# Designing a minibinder for a Ceratopteris richardii Gag protein

The site on this Gag protein from Ceratopteris richardii poses a mixed chemical problem. Its largely helical surface sets aromatic and aliphatic side chains beside amides and charges, so a binder must cover the greasy parts without leaving polar groups buried and unpaired. Our starting point is a 69-residue minibinder with two helices.

Target sequence: MANTDGMSQIMSDKMEKTNPHAWRLRMTNFLMGKGYWKYIEGENENAPQLPERNQTTNELRAYEEWNQGAQKVMYWLFVSIQDSMIRHIQDAETPKEAWNSMKLQLKNELHTLEKKGMSTSD

Starting binder: DTKKLLKRFLRRAEKLYRRAQKRQKRLKKKKKKGKDDDDKDRLESDIIAASFFINFLKPRIKRIRRALQ

Backbone model:
């Protein structure tokens, strides 16, 4: 069972669906605190290449480590967003792709709320 | 031994892939039988989440299988 304060806060904060800027800041801080922000912006944006033949043990460990870390970030993104937004990341192959899709969709939804005269402070 | 590592990684990824597929199949069946609209919306979200993991795992499994040839 995950028992970190950061994870509990992230799951609670998805209930604040009218404030996408708060979600973005909290998720960024969470991933930075875990050392996983590099999957969004940094050296781990893409899976390390695995040669077609004669792979070394180090290459295999790096590839598998990336896959496991990326899967964790994808899971955290999945549990941090509203159910209605999950479809926007279902085809993402990297955490960076998922992050960018979510960021764009949140921006679009904020724009829609502002056009209707609704406040994000509700 | 690199082949041993690859086989271990493949077994793990295939297990997760099969679990995600089975979960999605169960959820689709449950959604069809459901009577409550709120339950159907929740089930649809879970079906999409299962697709998320399936799509993430599929290319990785293909790559590991290719490395084992």
């Amino acid at each position: 069972m995950a028992n970190t304060d950061g994870m509990s806060q992230i799951m609670s904060d998805k209930m604040e669906k009218t404030n996408p800027h708060a979600w973005r800041l909290r998720m960024t801080n969470f991933l930075m605190g875990k050392g996983y922000w590099k999957y969004i912006e940094g050296e781990n944006e893409n899976a390390p290449q695995l040669p077609e033949r004669n792979q070394t043990t180090n290459e295999l460990r790096a590839y598998e480590e990336w896959n496991q870390g990326a899967q964790k970030v994808m899971y955290w993104l999945f549990v941090s967003i509203q159910d209605s937004m999950i479809r926007h990341i279902q085809d993402a192959e990297t955490p960076k792709e998922a992050w960018n899709s979510m960021k764009l969709q949140l921006k679009n939804e904020l724009h829609t709320l502002e056009k209707k005269g609704m406040s994000t402070s509700d | 031994d690199t082949k041993k590592l690859l086989k271990r990684f493949l077994r793990r990824a295939e297990k997760l892939y099969r679990r995600a597929q089975k979960r999605q199949k169960r959820l689709k069946k449950k959604k069809k039988k459901g009577k409550d609209d709120d339950d159907k919306d929740r089930l649809e979200s879970d079906i999409i989440a299962a697709s998320f993991f399936i799509n993430f795992l599929k290319p990785r499994i293909k790559r590991i299988r290719r490395a084992l040839q």

Every structure and binding effect here is computed, not measured. Mutations are always in the binder, and each mutant is compared with the working design, the best one up to that point.

## 1. T2D, L6A and F9L

By your best estimate, do T2D, L6A and F9L together strengthen, weaken or preserve binding?

Result: They weaken it, as predicted here, so the starting binder remains the working design.

These helix 1 mutations add a negative charge and shrink two hydrophobic side chains. Neither binder settles into a reliable pose, so contacts cannot explain the loss.

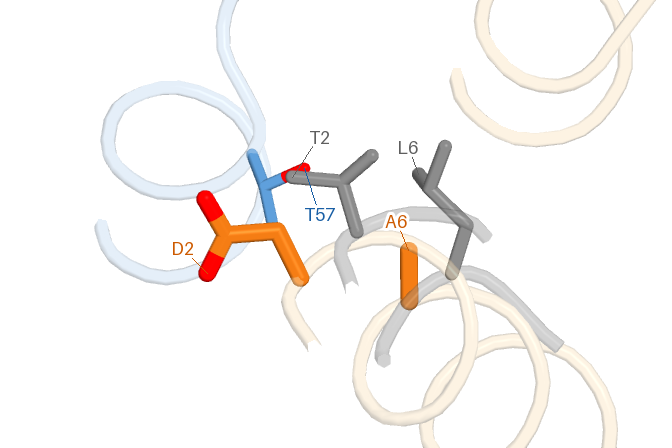
T2D and L6A near target T57, with the old binder laid onto the new pose; in all close-ups, old side chains are gray, new ones orange and target residues blue. These views use one predicted model apiece and draw its polar contacts as dashes; the text counts only contacts that most of the models share.

## 2. A13N

Is A13N bad news for binding?

Result: No, the prediction is very good news, and this mutant becomes the working design.

With alanine at this helix 1 position, the binder has no dependable placement. Asparagine brings an amide that hydrogen-bonds to target E64. A methyl group cannot do that, and the directional bond may help locate the helix.

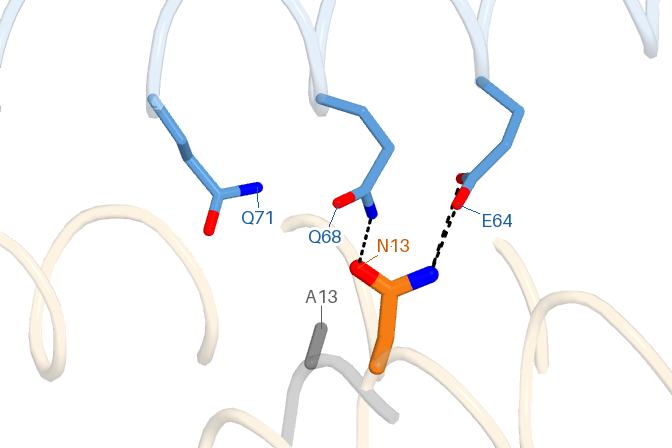
A13N with target E64, Q68 and Q71.

## 3. L5I, D38K and F56W

How is binding affected by L5I, D38K and F56W?

Result: Positively, in the model, and all three carry forward.

On helix 2, binder F56 lies against target W66, N67 and Q71. Tryptophan instead packs against target Q71, M74 and F78 and hydrogen-bonds to the A92 backbone, combining a broad ring with a donor that phenylalanine lacks. On helix 1, binder residue 5 keeps target T57 and trades R61 for L60. Binder residue 38 has no lasting contact in either form.

The pose also shifts. Binder R8 forms a salt bridge with target E64, binder F9 moves from target L60 to Y63 and N67, and binder N13 releases target E64. Tryptophan is a plausible contributor, but no mutation is tested alone.

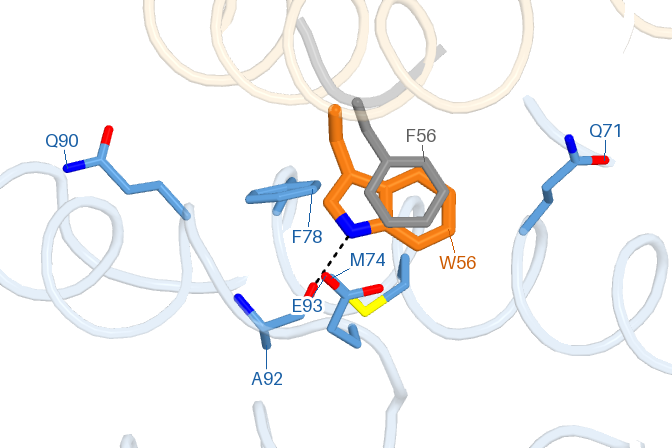
F56W with target Q71, M74, F78, Q90, A92 and E93, the old binder laid onto the new pose.

## 4. R12F, R23A and F53Y

Would you expect R12F, R23A and F53Y to strengthen, weaken or preserve binding?

Result: They roughly preserve it, by this estimate, and are not kept.

Helix 1 gives up the salt bridges from binder R12 to target E64 and from binder R23 to target D5. The new phenylalanine rests on target Q68, while the alanine grazes target T4. On helix 2, binder Y53 retains the packing against target Y75 and F78 and adds a hydrogen bond to Q71. Binder N13 switches from target Q71 to N67. Gains and losses may cancel.

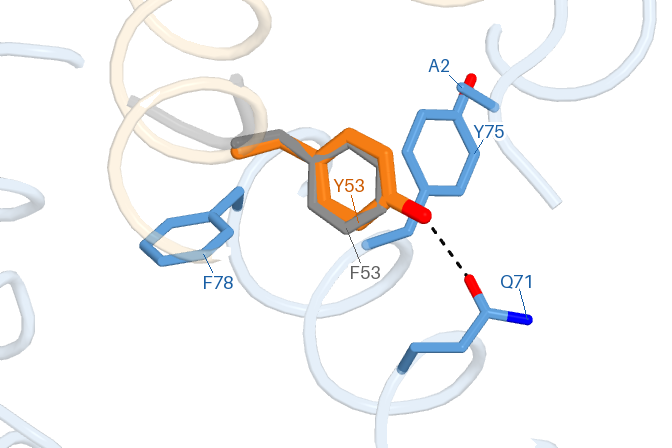
F53Y with target A2, Q71, Y75 and F78.

## 5. I48F and R63M

Do I48F and R63M spell trouble for binding?

Result: Yes, predicted binding is far worse, and both are dropped.

Both sit on helix 2. Binder I48 packs against target D83, whereas phenylalanine loses that contact and only brushes target I86, perhaps because the rigid ring fits poorly. At binder position 63, methionine replaces arginine's faint touch on target L50 with packing against L50 and Y63, but removes a positive charge. Either mutation could be responsible.

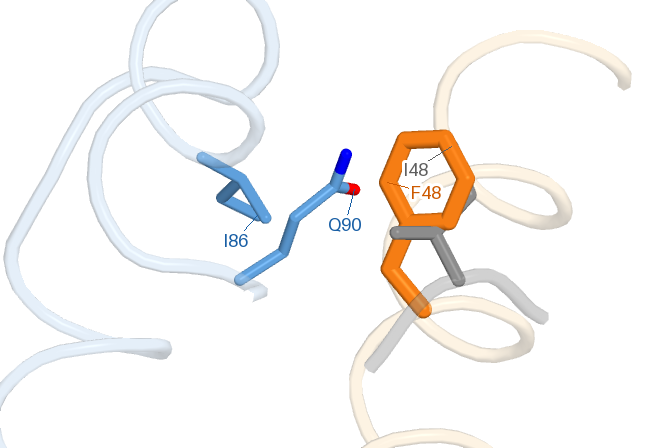
I48F with target I86 and Q90, the old binder laid onto the new pose.

## 6. R60E

What does R60E do to binding?

Result: Very little, by calculation, so arginine stays.

Binder R60, on helix 2, only skims target A92 and E93. Glutamate instead packs against target Y63 and hydrogen-bonds to it. Tolerance of a charge reversal suggests that charge matters little at this position.

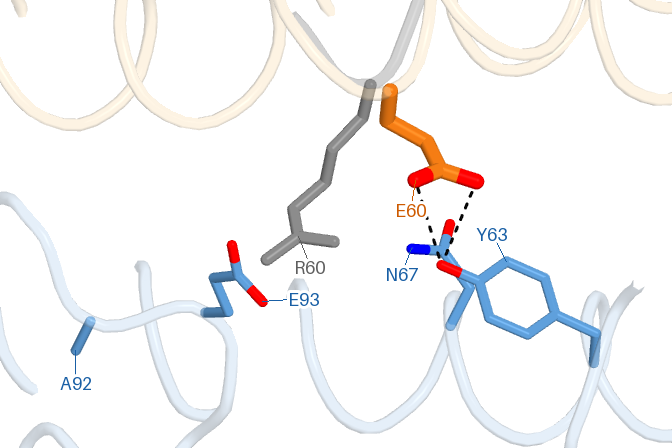
R60E with target Y63, N67, A92 and E93.

## 7. F9K

What is your estimate for F9K: stronger, weaker or unchanged binding?

Result: Much weaker, by this estimate, and the mutant is set aside.

Binder F9 lies across target Y63, E64 and N67. Lysine holds no steady contact, even with the acidic E64, and the binder adopts a different pose. Helix 1 apparently needs a nonpolar surface here, which a flexible, charged side chain supplies poorly.

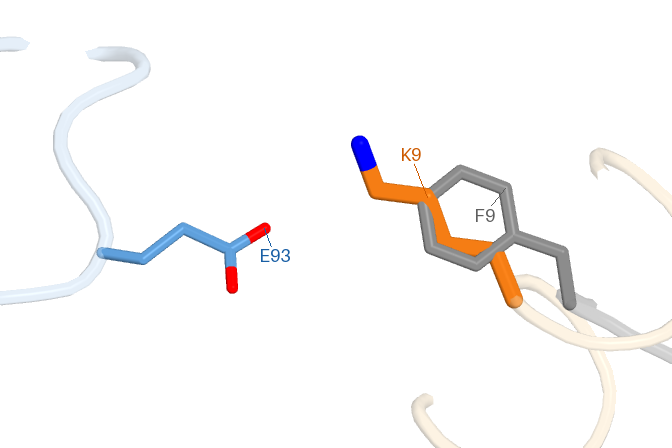
F9K with target E93, the old binder laid onto the new pose.

## 8. R63F

Is R63F bad news for the binder?

Result: Yes, modelled binding falls, and the working design stands.

Phenylalanine packs against the target's loop residue L50, which arginine hardly reaches, and binder D46 gains a salt bridge with target K14. These added contacts do not explain the decline. Losing the charge or introducing a rigid ring may cost more than the packing returns.

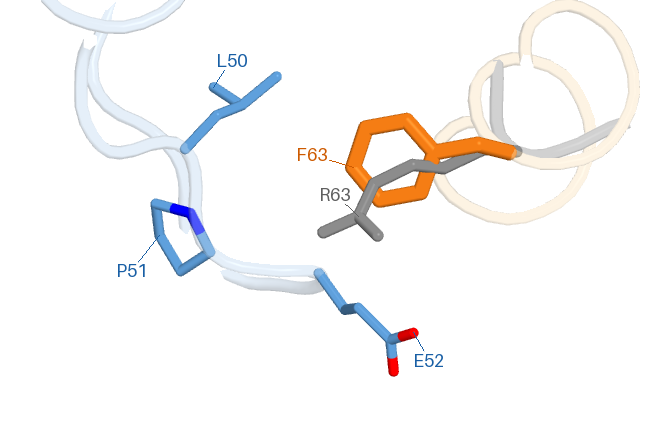
R63F with target L50, P51 and E52.

## 9. L6Q, D46A and A49G

How does binding respond to L6Q, D46A and A49G?

Result: It hardly does, in the prediction, and none is retained.

Binder Q6 keeps leucine's packing against target L60 and adds a hydrogen bond to target Q55. On helix 2, binder residue 46 trades a glancing contact with target S12 for equally light ones with M11, K14 and V79. Binder A49 packs against target F78 and V79, which glycine merely grazes. Nearby, binder S45 gains packing and a backbone hydrogen bond with target K14. The neutral total could conceal opposing effects.

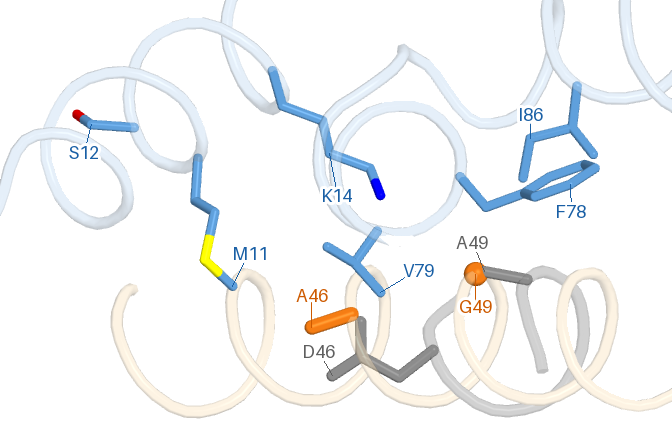
A49G and D46A with target M11, S12, K14, F78, V79 and I86.

## 10. A49G

Does A49G alone strengthen, weaken or preserve binding?

Result: It weakens it, by this estimate, so alanine stays.

Without its methyl group, binder residue 49 no longer packs against target F78 and V79 and only brushes F78 and I86. Glycine probably leaves a gap, and it also favors helices less than alanine does. This suggests that L6Q, D46A or both offset the cost in the previous mutant.

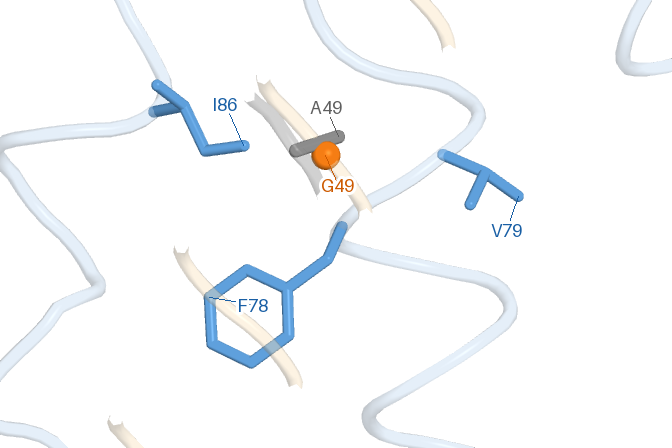
A49G with target F78, V79 and I86.

## 11. N13S

Should we take N13S as bad news for binding?

Result: Yes, the computed loss is large, and asparagine is retained.

In the working design, binder N13 hydrogen-bonds to target Q71. Serine makes only marginal contact with target Q68 and Q71. It is polar too, but seems too short to make the bond, which fits the poor showing of alanine here.

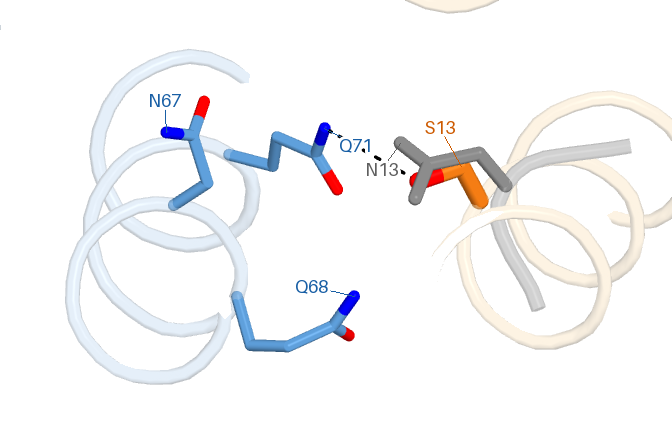
N13S with target N67, Q68 and Q71.

## 12. R63K

How is binding affected by R63K?

Result: Positively, as modelled, making this the new working design.

Lysine turns arginine's faint contact with target L50 into real packing while keeping the positive charge. Elsewhere, binder N13 adds a hydrogen bond to target N67, binder F52 packs against target R87, and binder W56 against target A70. Methionine and phenylalanine also pack against target L50 in mutants that fare worse, so the advantage may lie in combining a slender chain with a charged tip.

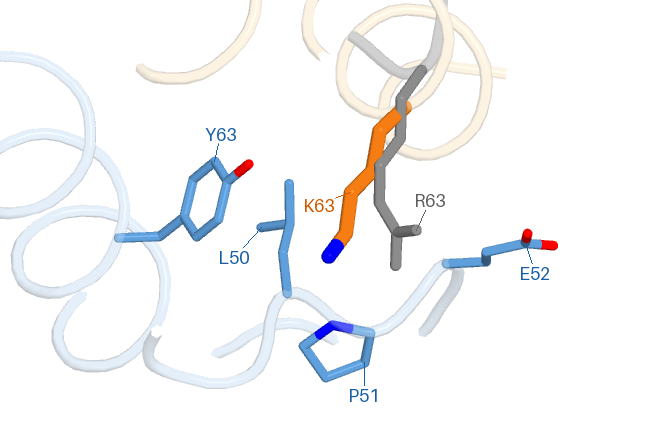
R63K with target L50, P51, E52 and Y63.

## 13. R12K and F52V

Do you expect R12K and F52V to strengthen, weaken or preserve binding?

Result: They about preserve it, by this estimate, and neither carries forward.

Binder K12 maintains arginine's salt bridge with target E64. On helix 2, binder V52 keeps phenylalanine's packing against target F78, I86 and Q90 but loses R87, while binder I48 settles against target I86. Both replacements retain the essential chemistry, which probably explains the tolerance.

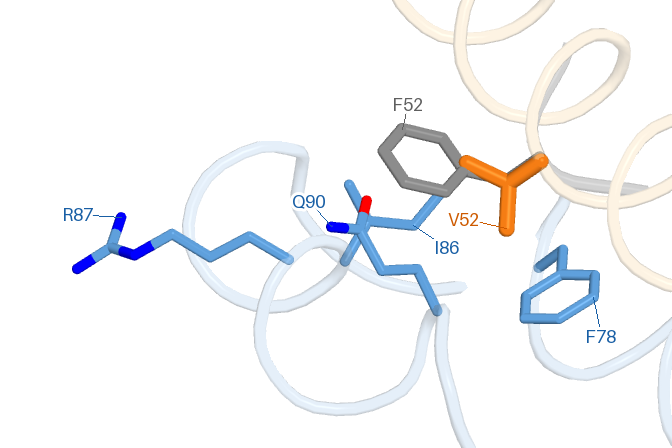
F52V with target F78, I86, R87 and Q90.

## 14. L6Q, L16F and R60I

Are L6Q, L16F and R60I bad news for binding?

Result: No, the prediction is neither good nor bad, and the working design is unchanged.

Binder Q6 again keeps target L60 and hydrogen-bonds to Q55. Further along helix 1, binder F16 scarcely meets target Q71, where leucine packs. Binder I60 exchanges arginine's hydrogen bond to the target E93 backbone for packing against Y63 and N67. The pose shifts: binder I48 gains packing against target I86 and Q90, while binder F9 and N13 lose target N67. These exchanges appear to balance.

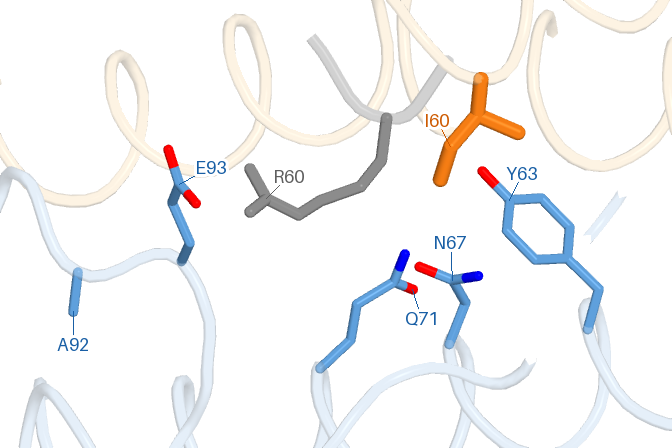
R60I with target Y63, N67, Q71, A92 and E93.

## 15. F9I and I48L

What happens to binding with F9I and I48L?

Result: It is predicted to improve, and both join the working design.

Binder I9 keeps the packing against target Y63 and E64 but gives up N67, so an aromatic ring seems unnecessary here. Binder L48 packs against target D83, where isoleucine now only grazes D83 and I86; moving the branch point outward may improve the fit. Binder I64 also gains target Y63, while binder A49 loses target F78. The credit belongs to the pair.

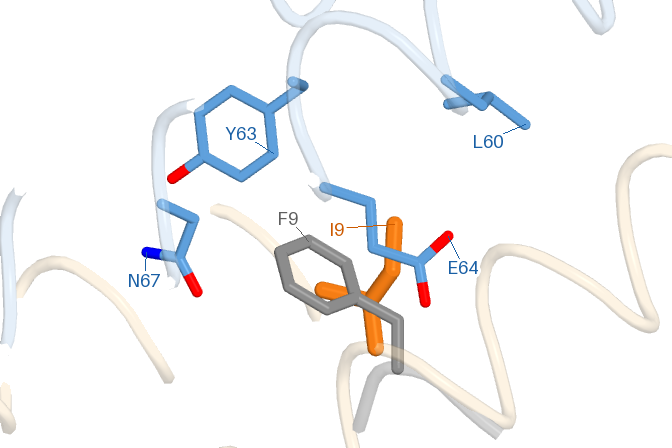
F9I with target L60, Y63, E64 and N67.

## 16. L48F and K63E

By your estimate, do L48F and K63E strengthen, weaken or preserve binding?

Result: They greatly weaken predicted binding, and both are discarded.

Phenylalanine again abandons target D83 for I86. Binder E63 hydrogen-bonds to target Y63 but loses lysine's packing against L50, and its negative charge may suit the loop carrying target E52 poorly. Helix 1 also suffers: binder R8 loses its salt bridge with target E64, and binder I9 leaves target Y63. Both mutants containing F48 also alter binder position 63, so the blame cannot be separated.

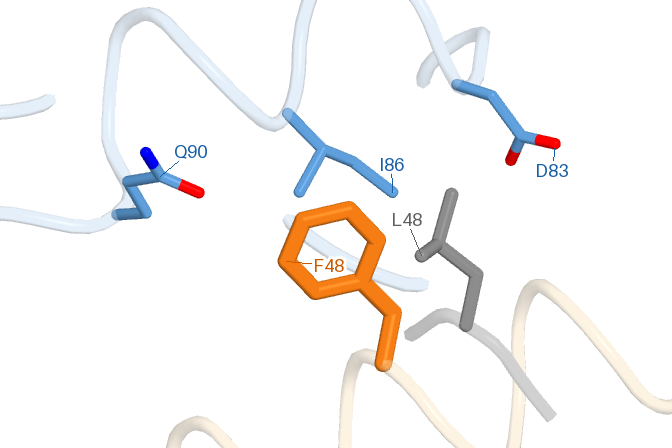
L48F with target D83, I86 and Q90.

## What this target wants from a binder

The best design is mutant 15, which carries L5I, F9I, A13N, D38K, I48L, F56W and R63K. Its predicted binding is far better than that of the starting binder, and its interface is modelled with confidence.

Final binder: DTKKILKRILRRNEKLYRRAQKRQKRLKKKKKKGKDDKDKDRLESDILAASFFINWLKPRIKKIRRALQ

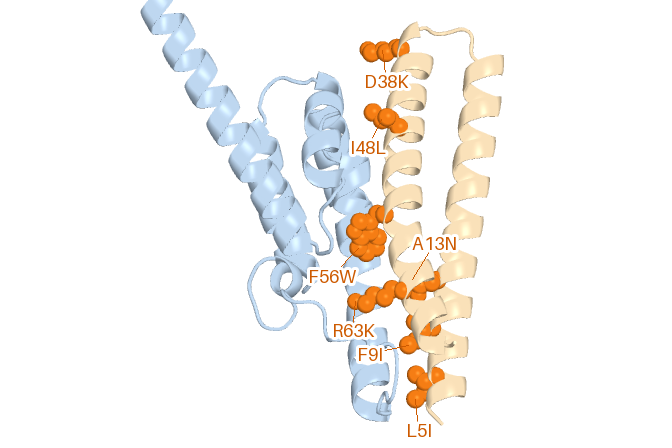
The final complex, with the target pale blue, the binder pale orange and side chains that differ from the start as orange spheres.

On helix 1, the predictions favor a hydrophobic residue at binder position 9, against target Y63 and E64, and asparagine at 13, reaching target N67 and Q71. Binder I5 and L6 cover target L60, while binder R8 and R12 pair with target E64, although position 12 appears adaptable.

On helix 2, they favor a hydrophobic face over the target surface around M74, Y75, F78, V79 and I86: alanine at binder position 49, a nonpolar residue at 52 and aromatics at 53 and 56. Binder W56 also bonds to the target A92 backbone, and binder L48 fits against target D83, though both arrive alongside other mutations. Lysine is the best residue tried at binder position 63, beside target L50, while position 60 accepts varied chemistry.

The predictions argue against lysine at binder position 9, alanine or serine at 13, glycine alone at 49 and phenylalanine at 63. Phenylalanine at 48 and methionine or glutamate at 63 are also suspect, though they are tested only in combination.